# Designing a minibinder against PhnG

The target is PhnG, a protein of the bacterial phosphonate C-P lyase system.

Target sequence: MSSVNERPTDLPVDRSHRFELLAQLPERAAHELADHALTIVSGHVDIIVPPTVGMLMARAIDGAKGDQFNLAEILVTEARVTVNGHDGWAMVMGRRPDHALAVALIDACAEASPAVRTMVDRTIRHAASDRSASDARSWQDLAPTRVDFEISN

Starting binder: MRSPTDLTVEFRFEYPSEDPKREFEYAKAFARQLADSLERSLGVRATIESEAEAFEDDRGRRKVEVIERIHLSRV

Predicted complex (target, then binder):
């Protein structure tokens, strides 16, 4: 039986939070969700920016003196698509071309169809809830995109 | 006064775009991913400041610059 309503399942997921939750999905789950969304929307897909790995410079700025220095280069993967003329985009940390493409497709499909948007938001909230329960004890994201810095006083 | 944070991490993105609202949402989403990673990796609290500016390059092409600033403070 359906349980009581709790916390975020009562609120829509805004688009930037949707991107965050999509990036956290296991790649297999993201691919399956993209396939499902594309089946529902059923339309013309264009790849505008194919999945591309690049580097983003993280600059540190000392708030007291305004001194700047390069802190790290962050490996990212970007993709942009359209589905029936609706833009979808992703930029995820790491070398993850298939994941970036899946997220971009899901984003476009969610823009193309309110029904898909609802399905996607439900799916990613559920996955985030399950992941929190599973990850609470051990996993800390130490992925290669972690930024190291020292704070000088 | 911003004495609790001694460090801001800043990223700049340039996009060829006619729709700067969309690019702003994309950059915000990336900034949230990075801020969450920094909080976990460094044990800090991160807050995000986002801004976007449309401009034309020297060839007349419309572009958007999005600036994400992640303000780090000790927990």
């Amino acid at each position: 039986m359906s349980s009581v309503n709790e916390r975020p399942t009562d609120l829509p997921v805004d688009r930037s939070h949707r991107f965050e939750l999509l990036a956290q999905l296991p790649e297999r789950a993201a691919h399956e969700l993209a396939d499902h969304a594309l089946t529902i929307v059923s339309g013309h897909v264009d790849i505008i920016v194919p999945p591309t790995v690049g580097m983003l410079m993280a600059r540190a700025i000392d708030g007291a003196k305004g001194d700047q220095f390069n802190l790290a280069e962050i490996l990212v993967t970007e993709a942009r698509v359209t589905v029936n003329g609706h833009d979808g985009w992703a930029m995820v940390m790491g070398r993850r071309p298939d994941h970036a493409l899946a997220v971009a497709l899901i984003d476009a499909c969610a823009e193309a169809s309110p029904a898909v948007r609802t399905m996607v938001d439900r799916t990613i909230r559920h996955a985030a809830s399950d992941r929190s329960a599973s990850d609470a004890r051990s996993w800390q994201d130490l992925a290669p995109t972690r930024v190291d810095f020292e704070i000088s006083n | 006064m911003r004495s609790p944070t001694d460090l801001t991490v800043e990223f700049r993105f340039e996009y060829p775009s006619e729709d700067p609202k969309r690019e702003f949402e994309y950059a915000k989403a990336f900034a949230r991913q990075l801020a969450d990673s920094l909080e976990r990796s460094l044990g800090v609290r991160a807050t995000i400041e986002s801004e976007a500016e449309a401009f034309e390059d020297d060839r007349g092409r419309r572009k958007v610059e999005v600036i994400e600033r992640i303000h780090l403070s000790r927990v």

Every structure and binding outcome here comes from computation, not from experiment.

## 1. How would the binder fare with E25→N + Y26→V?

Likely on par with the starting design, which has no reliably predicted position on the target. Both replacements sit in the binder's first helix. In the mutant's model, N25 rests against the target's S16 and F19, and V26 against its F19, W89 and M91. These contacts bring no clear gain, so the starting design stays.

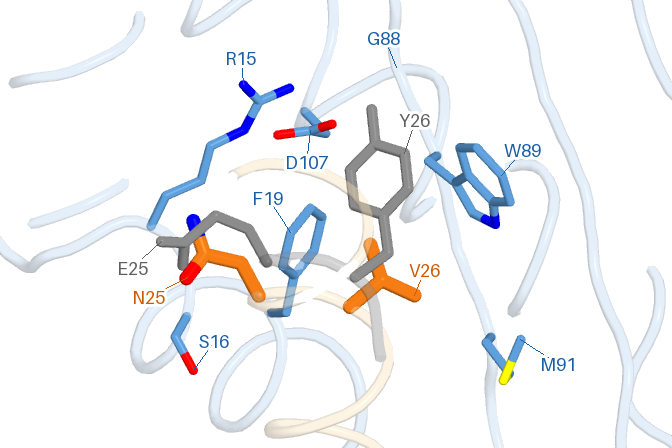
E25→N + Y26→V near the target's S16, F19, W89 and M91, with old side chains in gray, new ones in orange and target residues in blue. In every panel, a dashed line is a polar contact in that particular model; the discussion ignores those that don't recur across predictions.

## 2. Does E10→Y strengthen the binder's hold?

No, predicted binding stays roughly where it was. Y10, on the binder's first strand, forms a backbone hydrogen bond with the target's R59, lies against its R59, I61 and Q68, and hydrogen-bonds to Q68. This looks like strand pairing, but any residue except proline offers the same backbone groups, and the ring seems to add little. The replacement is dropped.

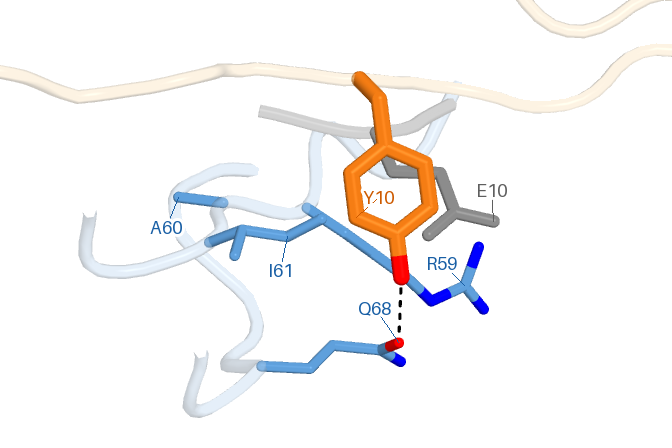
E10→Y beside the target's R59, I61 and Q68.

## 3. Does R12→E + E18→D + A29→G tend to improve or spoil binding?

It improves predicted binding greatly. Where the starting design had no dependable placement, the mutant's E12, on the first strand, grazes the target's L56. Its loop residue D18 makes no lasting contact, and G29, in the first helix, just brushes the target's S16, F19 and E20.

Losing a methyl group may let the helix settle closer, and the charge reversal may suit a target strand that carries R59. Neither idea is tested alone. All three replacements carry forward in the new best design so far.

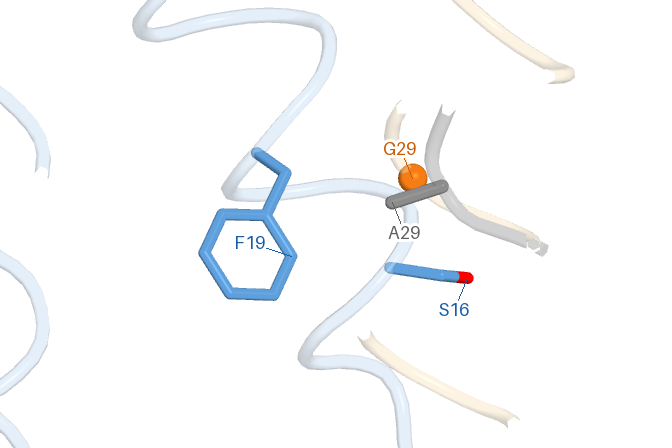
A29→G opposite the target's S16 and F19.

## 4. Is the L34→I mutant worth pursuing?

No, it is predicted to bind much worse than the best design so far. L34, in the binder's first helix, packs against the target's I74. Isoleucine touches both I74 and M93, but the binder shifts, separating its E10 from the target's R59 and its F13 from the target's M91. Isoleucine branches right beside the backbone, and that shape may fit this spot poorly. Leucine stays.

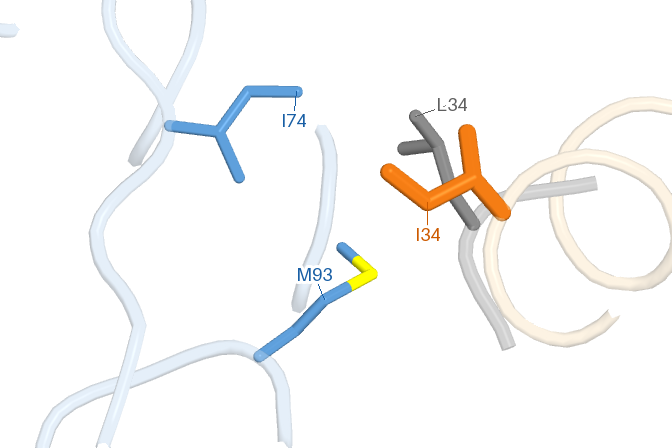
L34→I next to the target's I74 and M93.

## 5. With E25→K + E49→A, would the complex be more or less stable?

Much less stable, the prediction says. The binder's E25 lies against the target's R15 and hydrogen-bonds to the backbone of S16. K25 bonds to S16 through its own backbone and loses R15. The binder moves, and its R32 trades a hydrogen bond with the target's S16 for a salt bridge with E20.

A positive charge near R15 is a plausible culprit, though position 49, on the binder's second strand and without steady target contact, changes too. Neither replacement is kept.

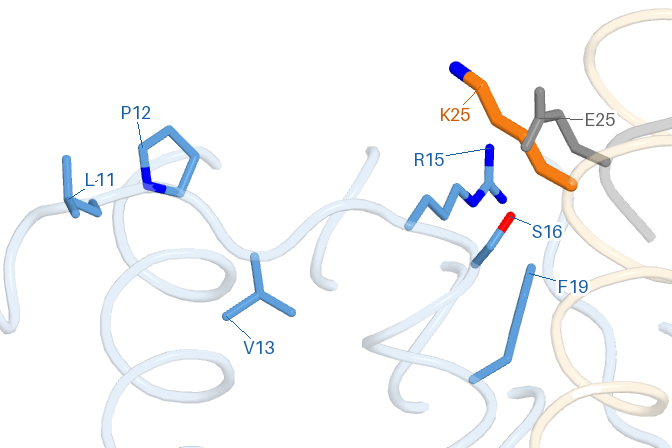
E25→K near the target's R15 and S16.

## 6. How would Q33→E + D36→S + E49→T compare with the best design so far?

Likely far worse. In the binder's first helix, Q33 hydrogen-bonds to the backbone of the target's M91. E33 stays against the target's A23 and reaches M93, but loses that bond, perhaps because glutamate lacks glutamine's donor group. S36 escapes the like charge of the target's E20 but gives up D36's hydrogen bond to Q24. The binder's position 49 still makes no lasting contact. The pose changes, the blame cannot be divided, and all three are dropped.

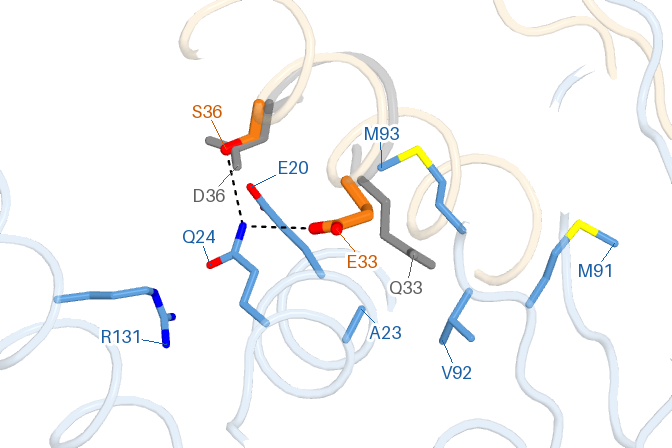
Q33→E + D36→S among the target's E20, A23, Q24, M91 and M93.

## 7. Does R40→W tighten the binder's grip?

No, predicted binding gets weaker. R40, late in the binder's first helix, sits near the target's R131, which is also positive. Tryptophan removes that pairing and leans on the target's W139, while the binder's L42 picks up the target's F149. The binder is displaced, however, so these new hydrophobic contacts may come at the expense of the overall fit. Arginine stays.

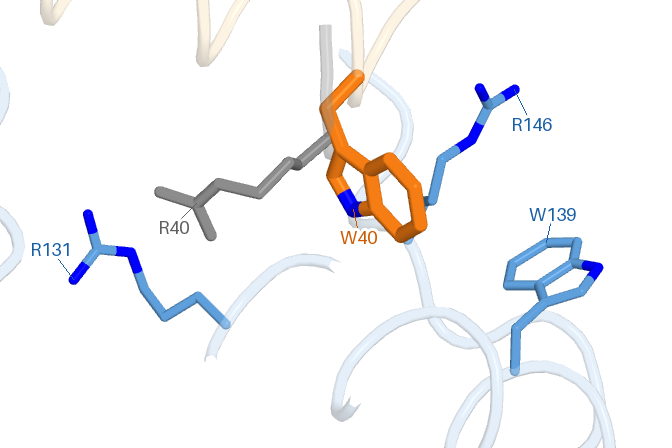
R40→W with the target's R131, W139 and R146.

## 8. Does F11→M + F30→A + R45→K help or hurt?

It hurts predicted binding badly. The binder's F30, in the first helix, covers a hydrophobic patch made of the target's L56, V76, M91 and M93, and alanine reaches only M91. On the binder's strands, M11 keeps the target's L56 and adds M91, while K45 loses a faint touch on the target's E150.

The binder slips, and its T8 no longer pairs with the target's I61. Uncovering the patch is the likeliest cause, though it is not isolated. The mutant is set aside.

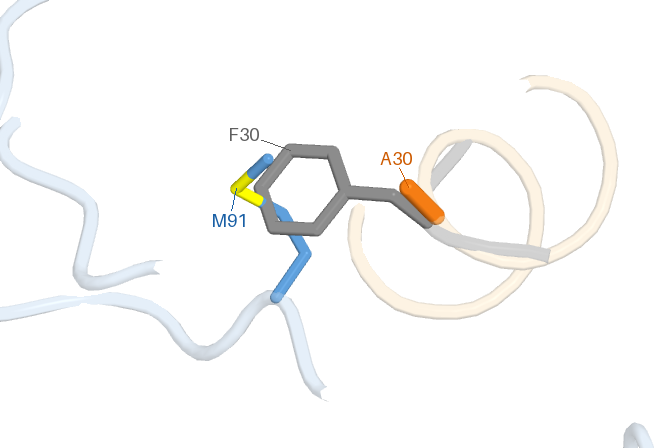
F30→A near the target's M91, with the old binder laid onto the new pose.

## 9. Is T8→H + E12→A + R45→L worth keeping?

No, the mutant is expected to bind far worse. On the binder's strands, H8 preserves threonine's backbone bond and packing with the target's I61, A12 grazes the target's L56 as glutamate did, and L45 loses the light contact with the target's E150. These small differences explain little. The binder also shifts, pulling its L7 off the target's A60 and breaking the salt bridge from its E10 to the target's R59.

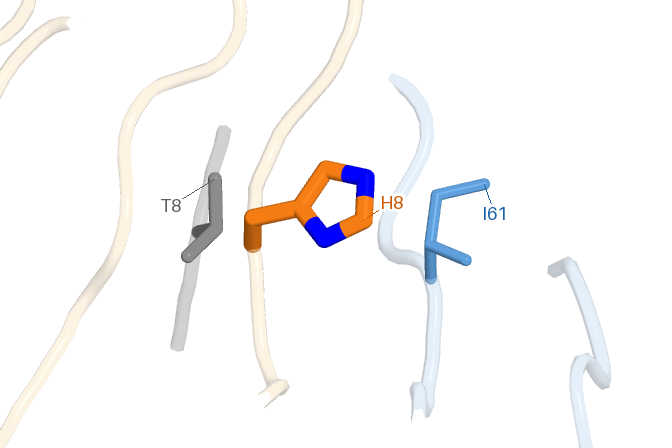
T8→H beside the target's I61.

## 10. Would F13→M make the complex more or less stable?

More stable, by prediction. Both side chains, on the binder's first strand, pack against the target's L56 and M91. Flexible methionine may fit that hydrophobic surface more comfortably than a rigid ring, and the binder's Y26 also gains a hydrogen bond to the target's D87. This mutant becomes the best design so far.

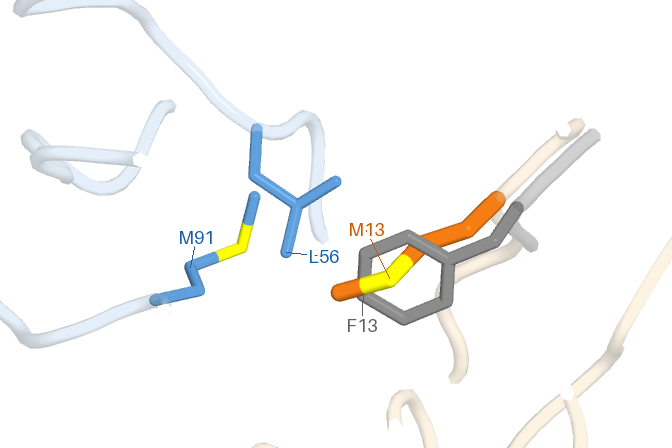
F13→M against the target's L56 and M91.

## 11. How would the binder do with E23→D + Y26→A + F30→Y?

Likely far worse, and the model can no longer place it with confidence. All three positions lie in the binder's first helix. E23 had a salt bridge with the target's R80, Y26 lay against the target's F19, R80 and W89 and bonded to D87, and F30 covered the hydrophobic patch. Shortening the acid, removing a ring and bringing a hydroxyl to a greasy surface could each contribute. None is kept.

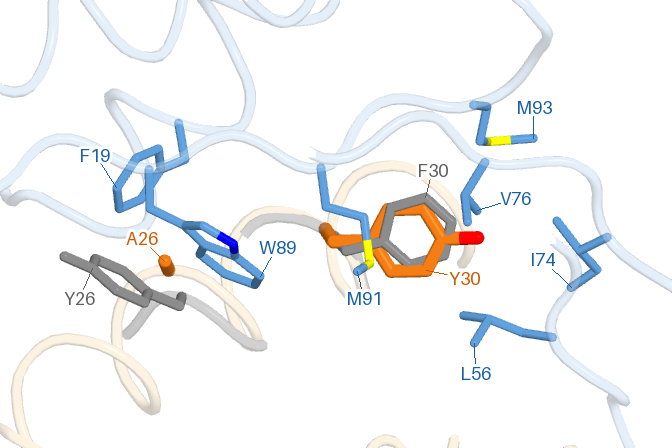
Y26→A + F30→Y with the target's F19, L56, V76, W89, M91 and M93.

## 12. Does G29→H + L34→V strengthen binding?

No, predicted binding weakens sharply. Where the binder's G29 only skimmed the target, histidine presses against the target's S16, H17, F19 and E20. V34 adds the target's M93 to I74, as isoleucine did. The binder moves, and its R22, E25 and Y26 all lose contacts. Histidine may wedge the helix away, and valine repeats isoleucine's branching near the backbone. Both are dropped.

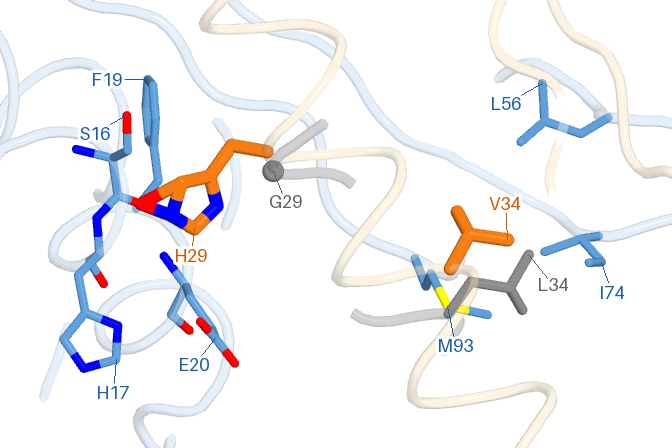
G29→H + L34→V facing the target's S16, H17, F19, E20, I74 and M93.

## 13. Does E39→D improve or spoil binding?

It spoils predicted binding severely. Neither acid, late in the binder's first helix, touches the target steadily. Elsewhere, the binder's Q33 gains a hydrogen bond to the backbone of the target's M93, and its Y26 loses the one to the target's D87. The contacts do not account for so large a drop, although aspartate is generally less favorable in a helix. Glutamate stays.

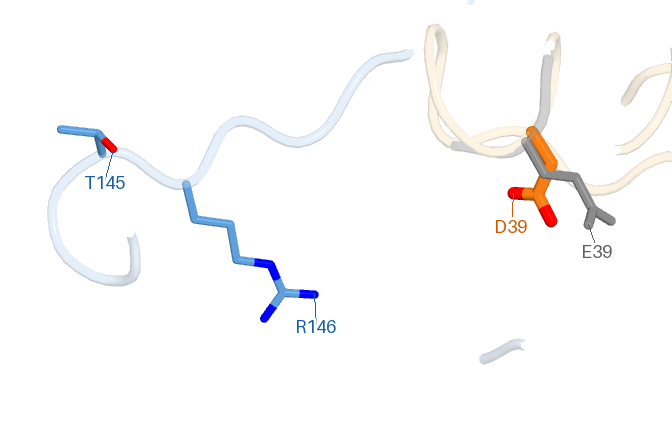
E39→D with the target's T145 and R146.

## 14. Is the D19→N + R22→L mutant worth pursuing?

Yes, it is predicted to bind better. The binder's R22, early in the first helix, touched the target's D87 but sat near the positive R80. Leucine removes that repulsion and nestles among the target's R15, F19, D87 and W89. In the preceding binder loop, N19 now brushes the target's D87.

The binder's E12 gains a salt bridge with the target's R59, its E23 leaves the target's R80 for W89, and its Y26 switches its hydrogen bond from the target's D87 to E78. Leucine looks like the main contributor, but the pair is only tested together. Both join the best design so far.

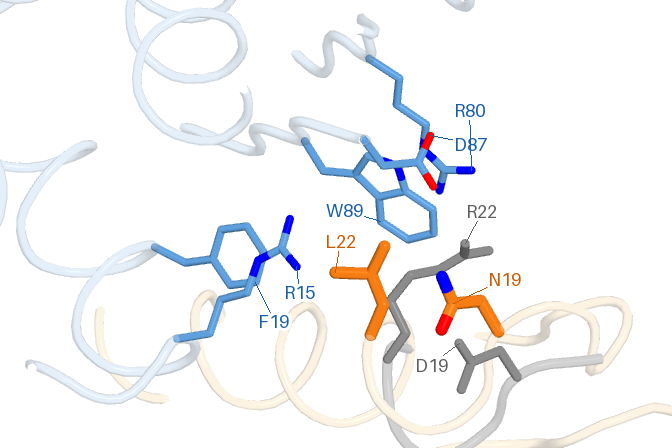
D19→N + R22→L among the target's R15, F19, R80, D87 and W89.

## 15. With S17→A + Y26→L, would the complex gain or lose stability?

It is modelled as about equally stable. The binder's loop position 17 makes no steady contact either way. L26 keeps tyrosine's packing against the target's F19, W89, A90 and M91, but cannot keep its hydrogen bonds to E78 and the A90 backbone. That suggests hydrophobic bulk matters more here than the hydroxyl. The best design so far stands.

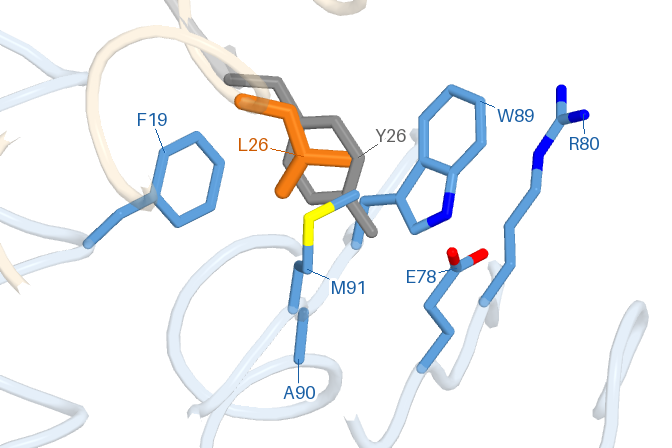
Y26→L near the target's F19, E78, W89, A90 and M91.

## 16. How would E23→A + Y26→L fare against the best design so far?

Likely on par. The binder's A23 touches the target's W89 as glutamate did, so the charge seems dispensable, and L26 again packs without tyrosine's hydrogen bonds. The binder's N19 gains a bond to the target's D87, while its R32 loses one to the target's H17. Neither replacement is adopted.

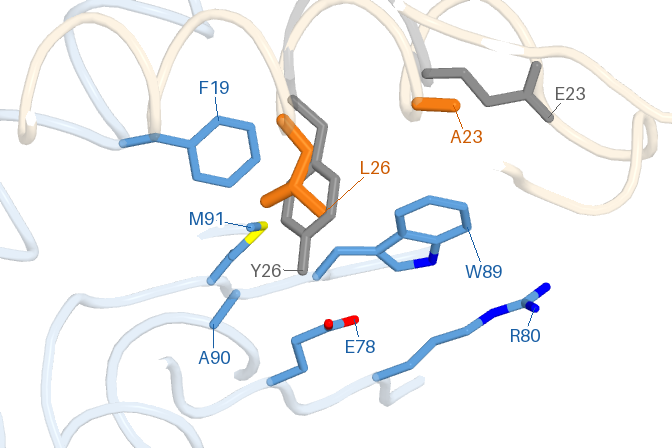
E23→A + Y26→L beside the target's F19, W89 and M91.

## 17. Does L7→V give the binder a firmer hold?

No, predicted binding hardly moves. L7, on the binder's first strand, packs against the target's A60, whereas the shorter valine only skims A60, I61 and G63. Pairing along this stretch uses the backbone, which may explain the tolerance. Leucine stays.

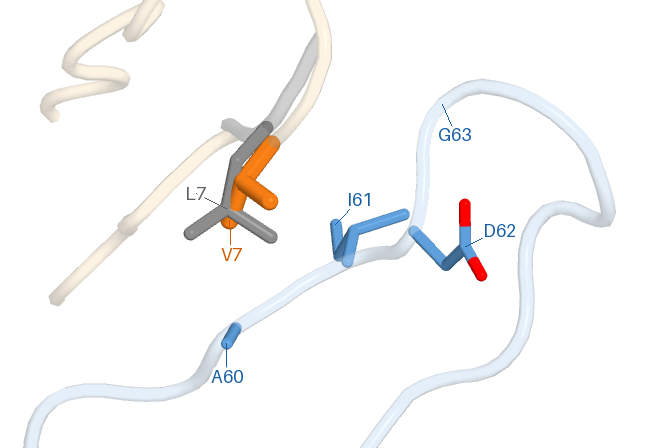
L7→V alongside the target's A60, I61 and G63.

## 18. Does E23→A + Y26→L + S41→E help or hurt binding?

It seems to do neither, going by the prediction. The binder's A23 and L26 make the same contacts as in mutant 16. Position 41, late in its first helix, has no steady target contact as serine or glutamate, which fits the unchanged outcome. The mutant is not adopted.

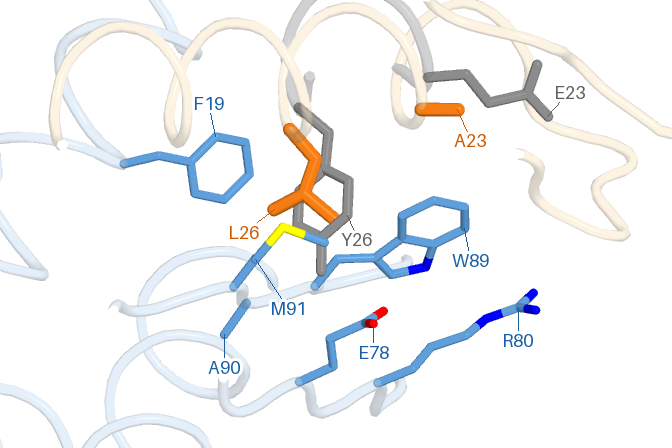
E23→A + Y26→L with the target's F19, E78, W89 and M91.

## What the predictions favor for PhnG

The best design overall is mutant 14, which carries R12→E + F13→M + E18→D + D19→N + R22→L + A29→G. It has a confidently modelled interface and is predicted to bind far better than the starting design.

Final binder: MRSPTDLTVEFEMEYPSDNPKLEFEYAKGFARQLADSLERSLGVRATIESEAEAFEDDRGRRKVEVIERIHLSRV

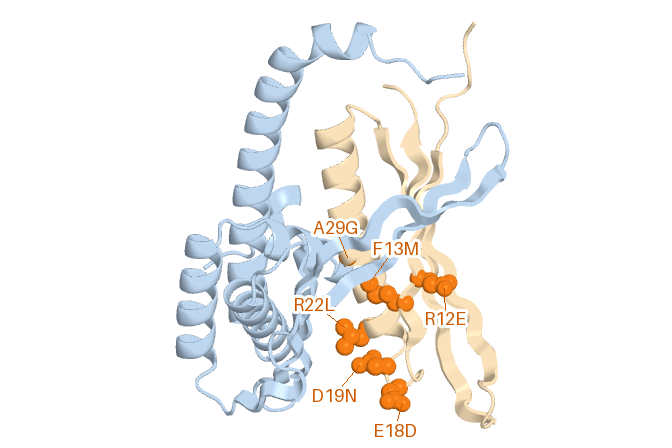
The final complex, with the target in pale blue, the binder in pale orange and side chains that differ from the start as orange spheres.

The predictions favor a binder that presents a strand and a helix. Its D6, T8 and E10 pair through the backbone with the target's G63, I61 and R59, and the acids at binder positions 10 and 12 form salt bridges with R59.

The center calls for hydrophobic side chains. The binder's F11, M13, F30 and L34 together cover the target's L56, I74, V76, M91 and M93, with methionine preferred to phenylalanine at 13. Binder leucine 22, and tyrosine or leucine at 26, meet the target's F19 and W89. Around this center, the binder's E25, R32 and Q33 supply hydrogen bonds, and its D36 and R40 pair with the target's R131 and D135.

On the binder, single replacements argue against isoleucine at 34, aspartate at 39 and tryptophan at 40. Combined ones suggest, less firmly, avoiding lysine at 25, bulk at 29, and a smaller or more polar side chain at 30.